Recognition of a hemerythrin-like protein by a minibinder

The surface covered by this 65-residue minibinder belongs to a hemerythrin-like domain-containing protein from Aliidiomarina halalkaliphila. Two helical stretches and their connecting loop present a largely hydrophobic patch, interspersed with lysine, glutamine and asparagine.

Target sequence: MALINEPVRALRDRTNNELVSFVLERFHKVHREQLSELLELAEKIERVHGDHPESPTGLYSLLSRIEKELEQHMMKEEQILFPMLLNGQYPAGPIMVMTSEHDEHEAAIAQILDVTNQLTIPEDGCGTWRHLYAKLNEFITDIRTHIEIENKVLFVSEHARSGQCCGSCQ

Starting binder: MFSFSSSSRIIIEELRLFMAAMFKEAPSEEEVEEFVEFFREKYPDSPEIREELDKFEEAWKKRNQ

Predicted complex (target, then binder):
Amino acid sequence: MALINEPVRALRDRTNNELVSFVLERFHKVHREQLSELLELAEKIERVHGDHPESPTGLYSLLSRIEKELEQHMMKEEQILFPMLLNGQYPAGPIMVMTSEHDEHEAAIAQILDVTNQLTIPEDGCGTWRHLYAKLNEFITDIRTHIEIENKVLFVSEHARSGQCCGSCQ
Amino acid sequence: MFSFSSSSRIIIEELRLFMAAMFKEAPSEEEVEEFVEFFREKYPDSPEIREELDKFEEAWKKRNQ
């Protein structure tokens, strides 16, 4: 979908200071809030609808693991990598560690989609169930956008960003 | 009770991970010096961070003799 890629393309001409500030406010802060709400909703759905054949069994445990792993990931970015990027440094090894962790986050998204049957609300699903899956969709969309911005813009040196052929995408 | 010391919440294990990853990429002297000086200045009051940066710099110097 071209609309998903439009914010990423628009960010190529931003400074690292603007990019880091944007990622921190739009994604890191938001993800912490999203996960807090998702855990509460998932616990409620599994407790109330645990015997339902379409219950997303294991979602709370999965989100708990994702919360821990994402917090550790974001701390490495906030405390170590982003300060280096703001100083003009692009350490290949640490960046590879972070992009490898992004692959793990994509795998975790696949697990969310699996346990929720692709976010399909049961015919007799309640309003809380619909709210949970709507918030999960928002979280998944945000994580994918966050990863794309970091992988394709922020973790690429300013020289390499400006040297990319802009074909149809530039 | 809230805290403003967010920059002091660096995880020593995570810093070690990054230094090990950097070490494997055969960094130049300039890259090592910039990394070490940057984090010494950023965390001047942490003896644990200072010790880890010293170890990293010494290991790099010995390897590249």

The binder's first helix lies across target Lys76, Ile80, Pro94 and Val97, while its second meets Pro83, Met84 and Asn87. All target residues named here are numbered 72 or higher; lower numbers belong to the binder. The structures and the changes in binding are predictions, not measurements. Each candidate derives from the reference, the best design so far, and is compared with it.

1. Glutamine in place of Glu34 and leucine in place of Phe39 alter the binder's second helix, where the glutamate grazes target Gln89 and the ring rests on Ile80 and Met84. Relative to the starting design, the pair makes the predicted interaction stronger, and both are kept. Gln34 forms a backbone hydrogen bond with Gln89, while Leu39 retains only Ile80. The new bond may contribute, but neither substitution is tested alone.

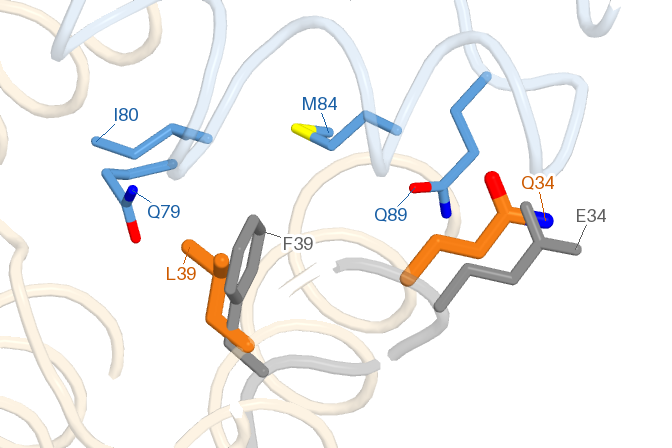
Glutamine in place of Glu34 and leucine in place of Phe39, with old side chains gray, new ones orange, and target Gln79, Ile80, Met84 and Gln89 blue. Only one of the repeated predictions is pictured each time, with dashes for its possible hydrogen bonds; the description keeps to bonds found in a majority of the models.

2. Alanine in place of Pro27 changes a loop residue with no lasting target contact. For this binder, the substitution is predicted to help binding, and it is carried forward. Ala27 also stays clear of the target, but binder Met22 now packs against Pro94. A more flexible loop may let the helices settle better.

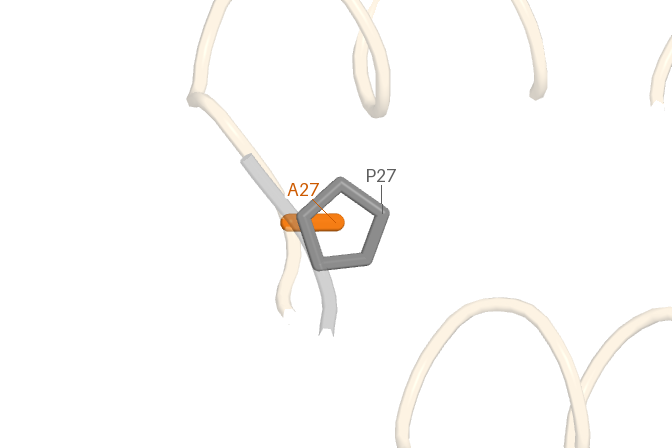
Alanine in place of Pro27, with no target residue near enough to draw.

3. Aspartate in place of Glu31 shortens a second-helix side chain that hydrogen-bonds to the backbone of target Ala92. Set against the reference, this candidate is modelled to bind more weakly and is dropped. Asp31 has no steady partner, and binder Phe18 loses Leu81. The shorter acid probably reaches the backbone less easily.

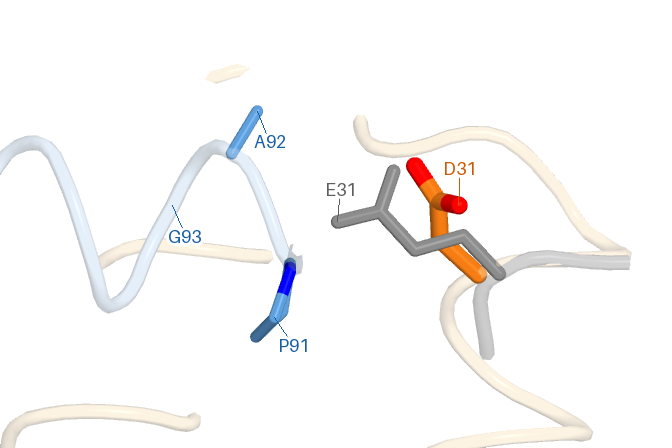
Aspartate in place of Glu31, beside target Pro91, Ala92 and Gly93.

4. The first helix takes leucine in place of Glu14 and lysine in place of Leu17. Glu14 forms a salt bridge with target Lys76 but lies near the like-charged Glu101; Leu17 only brushes Val97. The pair is expected to improve binding and joins the reference. Leu14 lies against Met75, Lys76 and Gln79, Lys17 meets Lys76, and binder Glu31 adds a hydrogen bond to the Gly93 backbone. Broader packing and relief of repulsion from Glu101 plausibly outweigh the lost salt bridge.

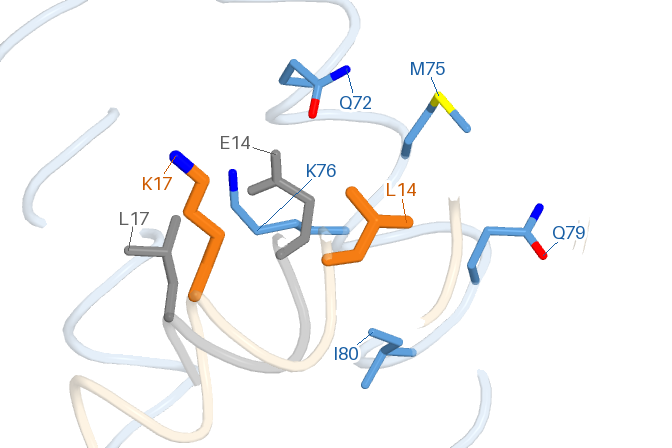
Leucine in place of Glu14 and lysine in place of Leu17, near target Met75, Lys76 and Gln79.

5. Phenylalanine in place of Ser7 accompanies methionine in place of Phe18, both in the first helix. The serine has no stable contact, whereas Phe18 nestles among target Lys76, Ile80, Leu81, Pro94, Val97 and Met98. With these substitutions, predicted binding suffers greatly. Phe7 reaches Met75 and Gln79, but Met18 gives up Leu81, Val97 and Met98. Added packing at the edge apparently cannot repay that central loss.

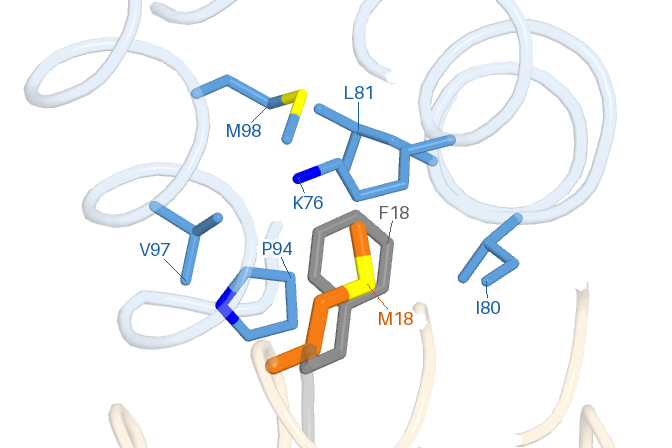
Methionine in place of Phe18, among target Ile80, Leu81, Val97 and Met98.

6. Methionine in place of Phe18, the ring spanning both target helices, now comes with phenylalanine in place of Leu39, which touches Ile80. The substitutions reduce computed affinity for the target. Phe39 recovers Met84, yet Met18 again holds only Lys76, Ile80 and Pro94. A flexible thioether probably fills this hollow less well than a ring.

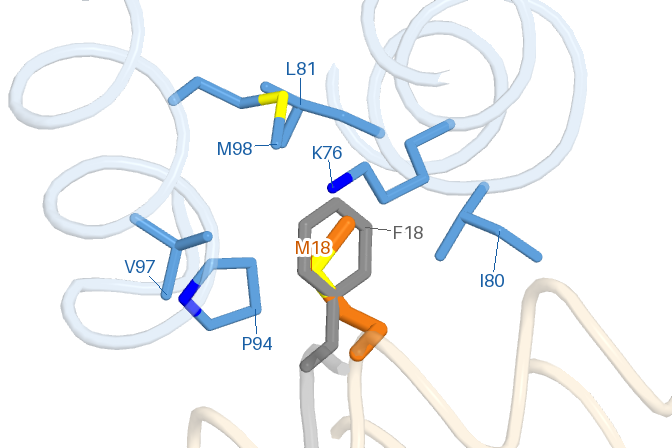
Methionine in place of Phe18, with target Lys76, Ile80 and Pro94.

7. Methionine in place of Ile11 and glycine in place of Ala21 change the first helix, where Ile11 leans on target Gln79 and Ala21 skims Gly93 and Val97. Relative to the reference, they make the modelled interaction far weaker. Met11 adds Ile80, but binder Leu14 loses Gln79 and Lys17 loses Lys76. Glycine may loosen the helix, although its share is not isolated.

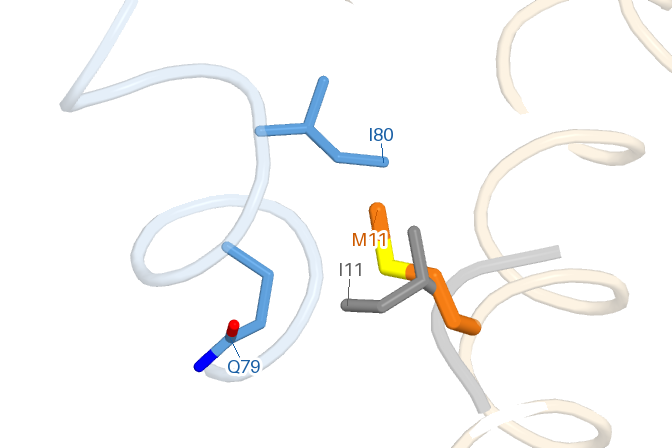
Methionine in place of Ile11, beside target Gln79 and Ile80.

8. Glutamate in place of Leu14 is paired with methionine in place of Glu31. The leucine covers target Met75, Lys76 and Gln79, and Glu31 hydrogen-bonds to the backbone of Ala92 and Gly93. For this binder, the pair is predicted to hinder binding severely. Glu14 restores the Lys76 salt bridge but again approaches Glu101, while Met31 merely touches Pro91. Renewed repulsion and lost hydrogen bonds may both count.

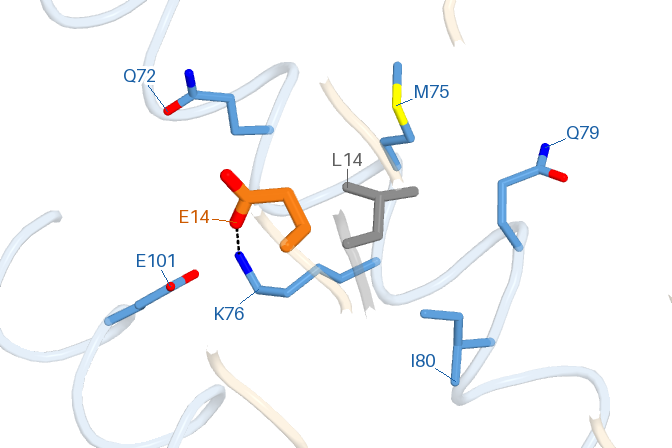
Glutamate in place of Leu14, near target Met75, Lys76, Gln79 and Glu101.

9. Methionine in place of Phe18, in the central hollow, joins leucine in place of Phe35, whose ring extends from the second helix to target Met84 and Pro94. Against the reference, the candidate is computed to bind much more weakly. Met18 lacks Leu81 and Met98, Leu35 lacks Pro94, and binder Leu15 leaves Ile80. Removing both rings seems to thin the hydrophobic core of the interface.

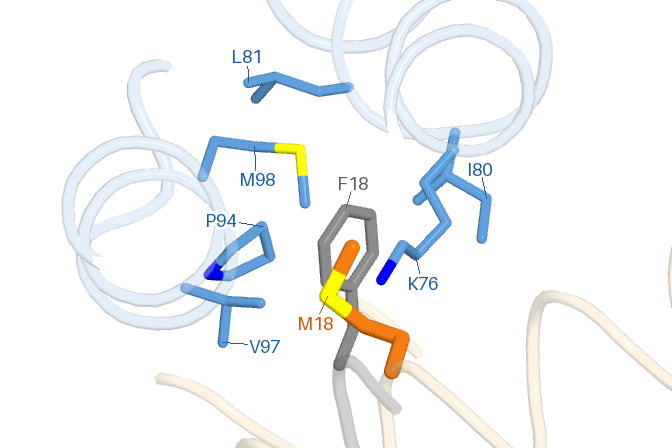
Methionine in place of Phe18, facing target Leu81, Pro94, Val97 and Met98.

10. Aspartate in place of Glu31 and leucine in place of Phe35 alter the acid bonded to target Ala92 and Gly93 and the ring on Met84 and Pro94. Together they are expected to weaken binding greatly. Asp31 keeps both backbone bonds this time, but Leu35 scarcely reaches Ile80 and Met84. Lost hydrophobic packing is therefore the likelier cause.

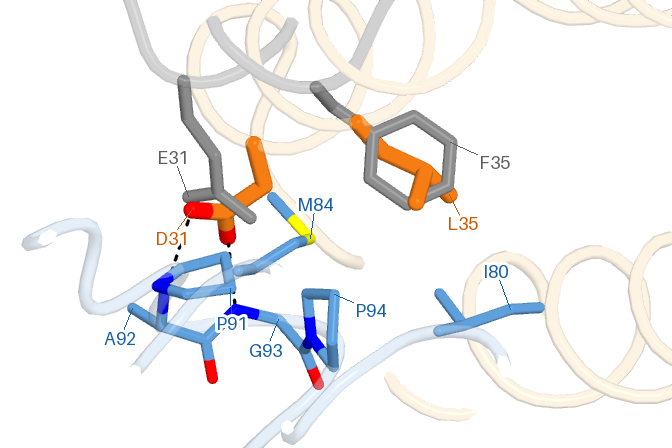
Aspartate in place of Glu31 and leucine in place of Phe35, near target Met84, Ala92, Gly93 and Pro94.

11. Proline in place of both Glu25 and Lys42 affects a late position in each helix, touching target Met96 and Pro83 respectively. Here predicted binding suffers. Pro25 only grazes Met96, Pro42 has no persistent contact, and binder Glu31 and Phe35 lose some of theirs. Proline lacks a backbone amide hydrogen and may distort the helix ends.

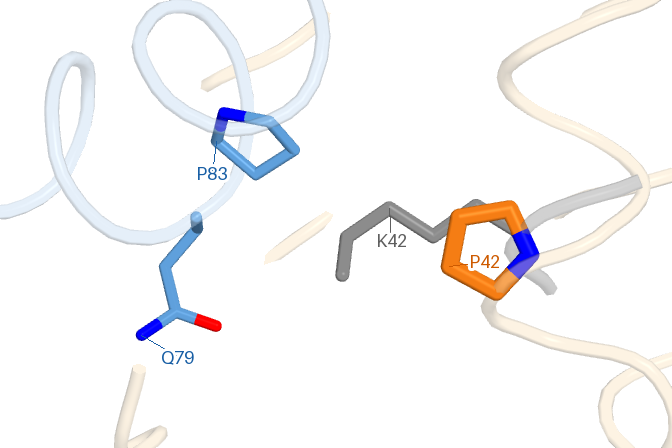
Proline in place of Lys42, beside target Gln79 and Pro83.

12. Tyrosine in place of Phe18 adds a hydroxyl to the ring in the hollow, and methionine in place of Ala21 enlarges a residue that hardly meets target Gly93 and Val97. The substitutions are roughly neutral with respect to predicted affinity, so the reference stands. Tyr18 preserves the ring's contacts and hydrogen-bonds to the Lys76 backbone; Met21 covers Gly93, Met96 and Val97. These added contacts do not explain the absence of a gain.

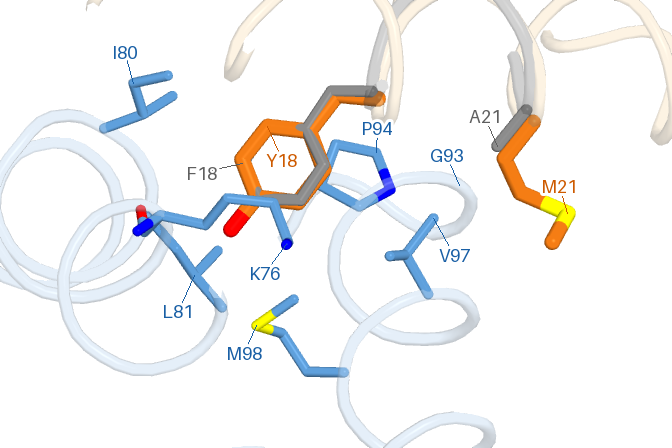
Tyrosine in place of Phe18 and methionine in place of Ala21, with target Lys76, Ile80, Gly93 and Val97.

13. Tryptophan in place of Phe35 enlarges the ring on target Met84 and Pro94, while threonine in place of Tyr43 changes a loop residue hydrogen-bonded to the Gln79 backbone. Relative to the reference, the pair makes the computed interaction far weaker. The binder cannot be placed reliably, so its new contacts are unknown and offer no explanation.

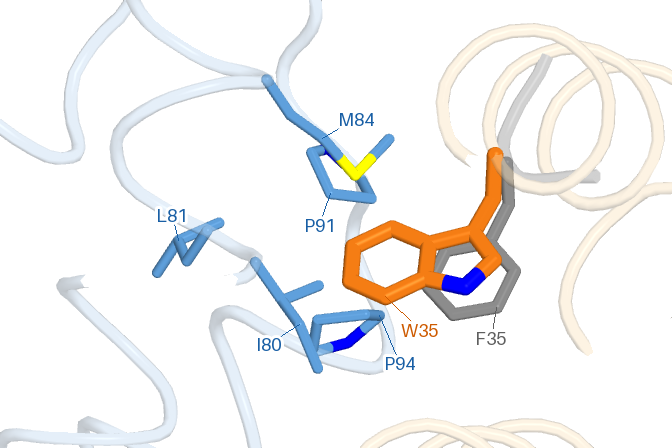
Tryptophan in place of Phe35, overlaid on the reference pose beside target Ile80, Met84 and Pro94.

14. Arginine in place of Glu31 reverses the charge facing the backbone of target Ala92 and Gly93, alongside leucine in place of Phe35, the partner of Met84 and Pro94. For this binder, the combination is modelled to hinder binding greatly. Arg31 touches Ala92 and Gly93 without hydrogen bonds, and Leu35 loses Met84. Backbone amides at the start of a helix probably suit an acid better, though the missing ring could also account for the result.

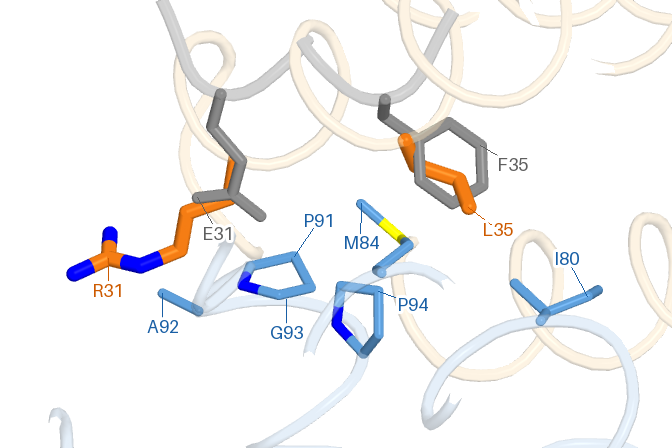
Arginine in place of Glu31 and leucine in place of Phe35, near target Met84, Ala92, Gly93 and Pro94.

15. Methionine in place of Phe18 and aspartate in place of Glu31 change the occupant of the hollow and the acid bonded to target Ala92 and Gly93. Compared with the reference, the candidate is predicted to bind far more weakly. Met18 loses only Leu81, Asp31 keeps just the Gly93 hydrogen bond, and binder Phe35 leaves Met84. Several modest losses may add up.

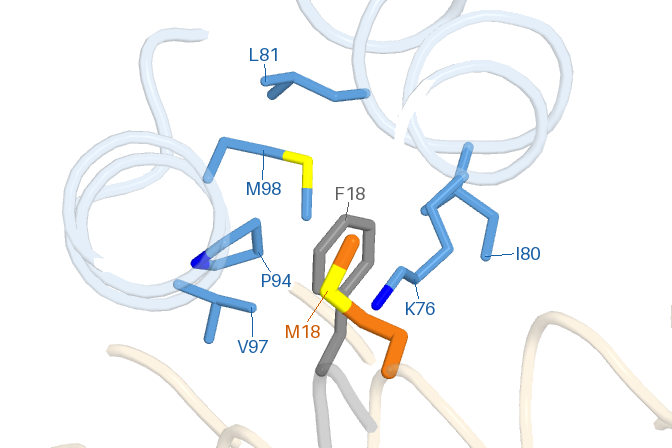
Methionine in place of Phe18, amid target Lys76, Ile80, Leu81 and Val97.

16. Alanine in place of Phe18 leaves a methyl group in the central hollow, and tyrosine in place of Phe35 adds a hydroxyl to the ring on target Met84 and Pro94. The pair is expected to weaken binding sharply. Tyr35 keeps both partners, but Ala18 meets only Gly93 and Pro94, and the binder shifts, pulling Leu14 off Met75 and Gln79 and Leu15 off Ile80. The central ring probably helps position the first helix.

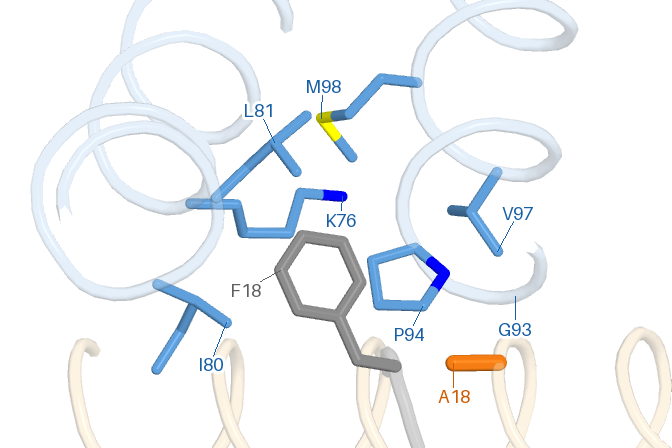
Alanine in place of Phe18, with target Ile80, Gly93, Pro94 and Val97.

The best design is candidate 4, which carries Leu14, Lys17, Ala27, Gln34 and Leu39. It is predicted to bind far better than the starting design, with a confidently modelled interface.

Final binder: MFSFSSSSRIIIELLRKFMAAMFKEAASEEEVEQFVEFLREKYPDSPEIREELDKFEEAWKKRNQ

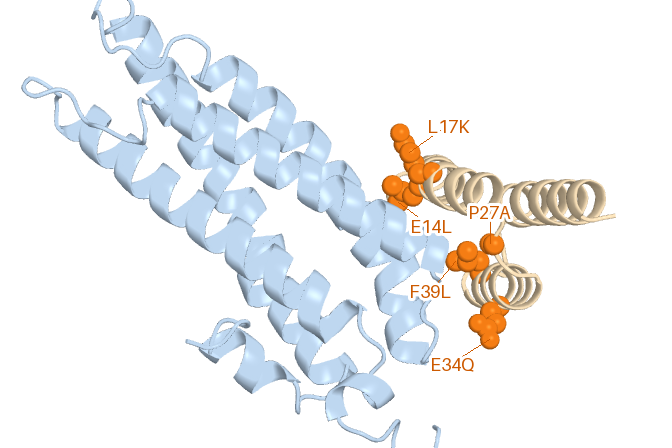
The final complex, with the target pale blue, the binder pale orange, and side chains that differ from the start as orange spheres.

The predictions favor a binder with an aromatic ring at position 18, spanning both target helices, and phenylalanine at 35 against Met84 and Pro94. Tyrosine at 18 appears tolerated, at least alongside Met21. They favor glutamate at 31, long enough to reach the backbone of Ala92 and Gly93, and alanine over proline at loop position 27. Leu14 with Lys17, and Gln34 with Leu39, are supported as pairs. Ile11, Leu15, Met22 and Phe38 supply further nonpolar packing, with Glu25, Lys42 and Tyr43 completing the interface. Largely on the evidence of paired substitutions, the predictions disfavor nonaromatic residues at 18 or 35, an acid at 14 near target Glu101, shortening or removing the acid at 31, and glycine or proline within the contacting helices.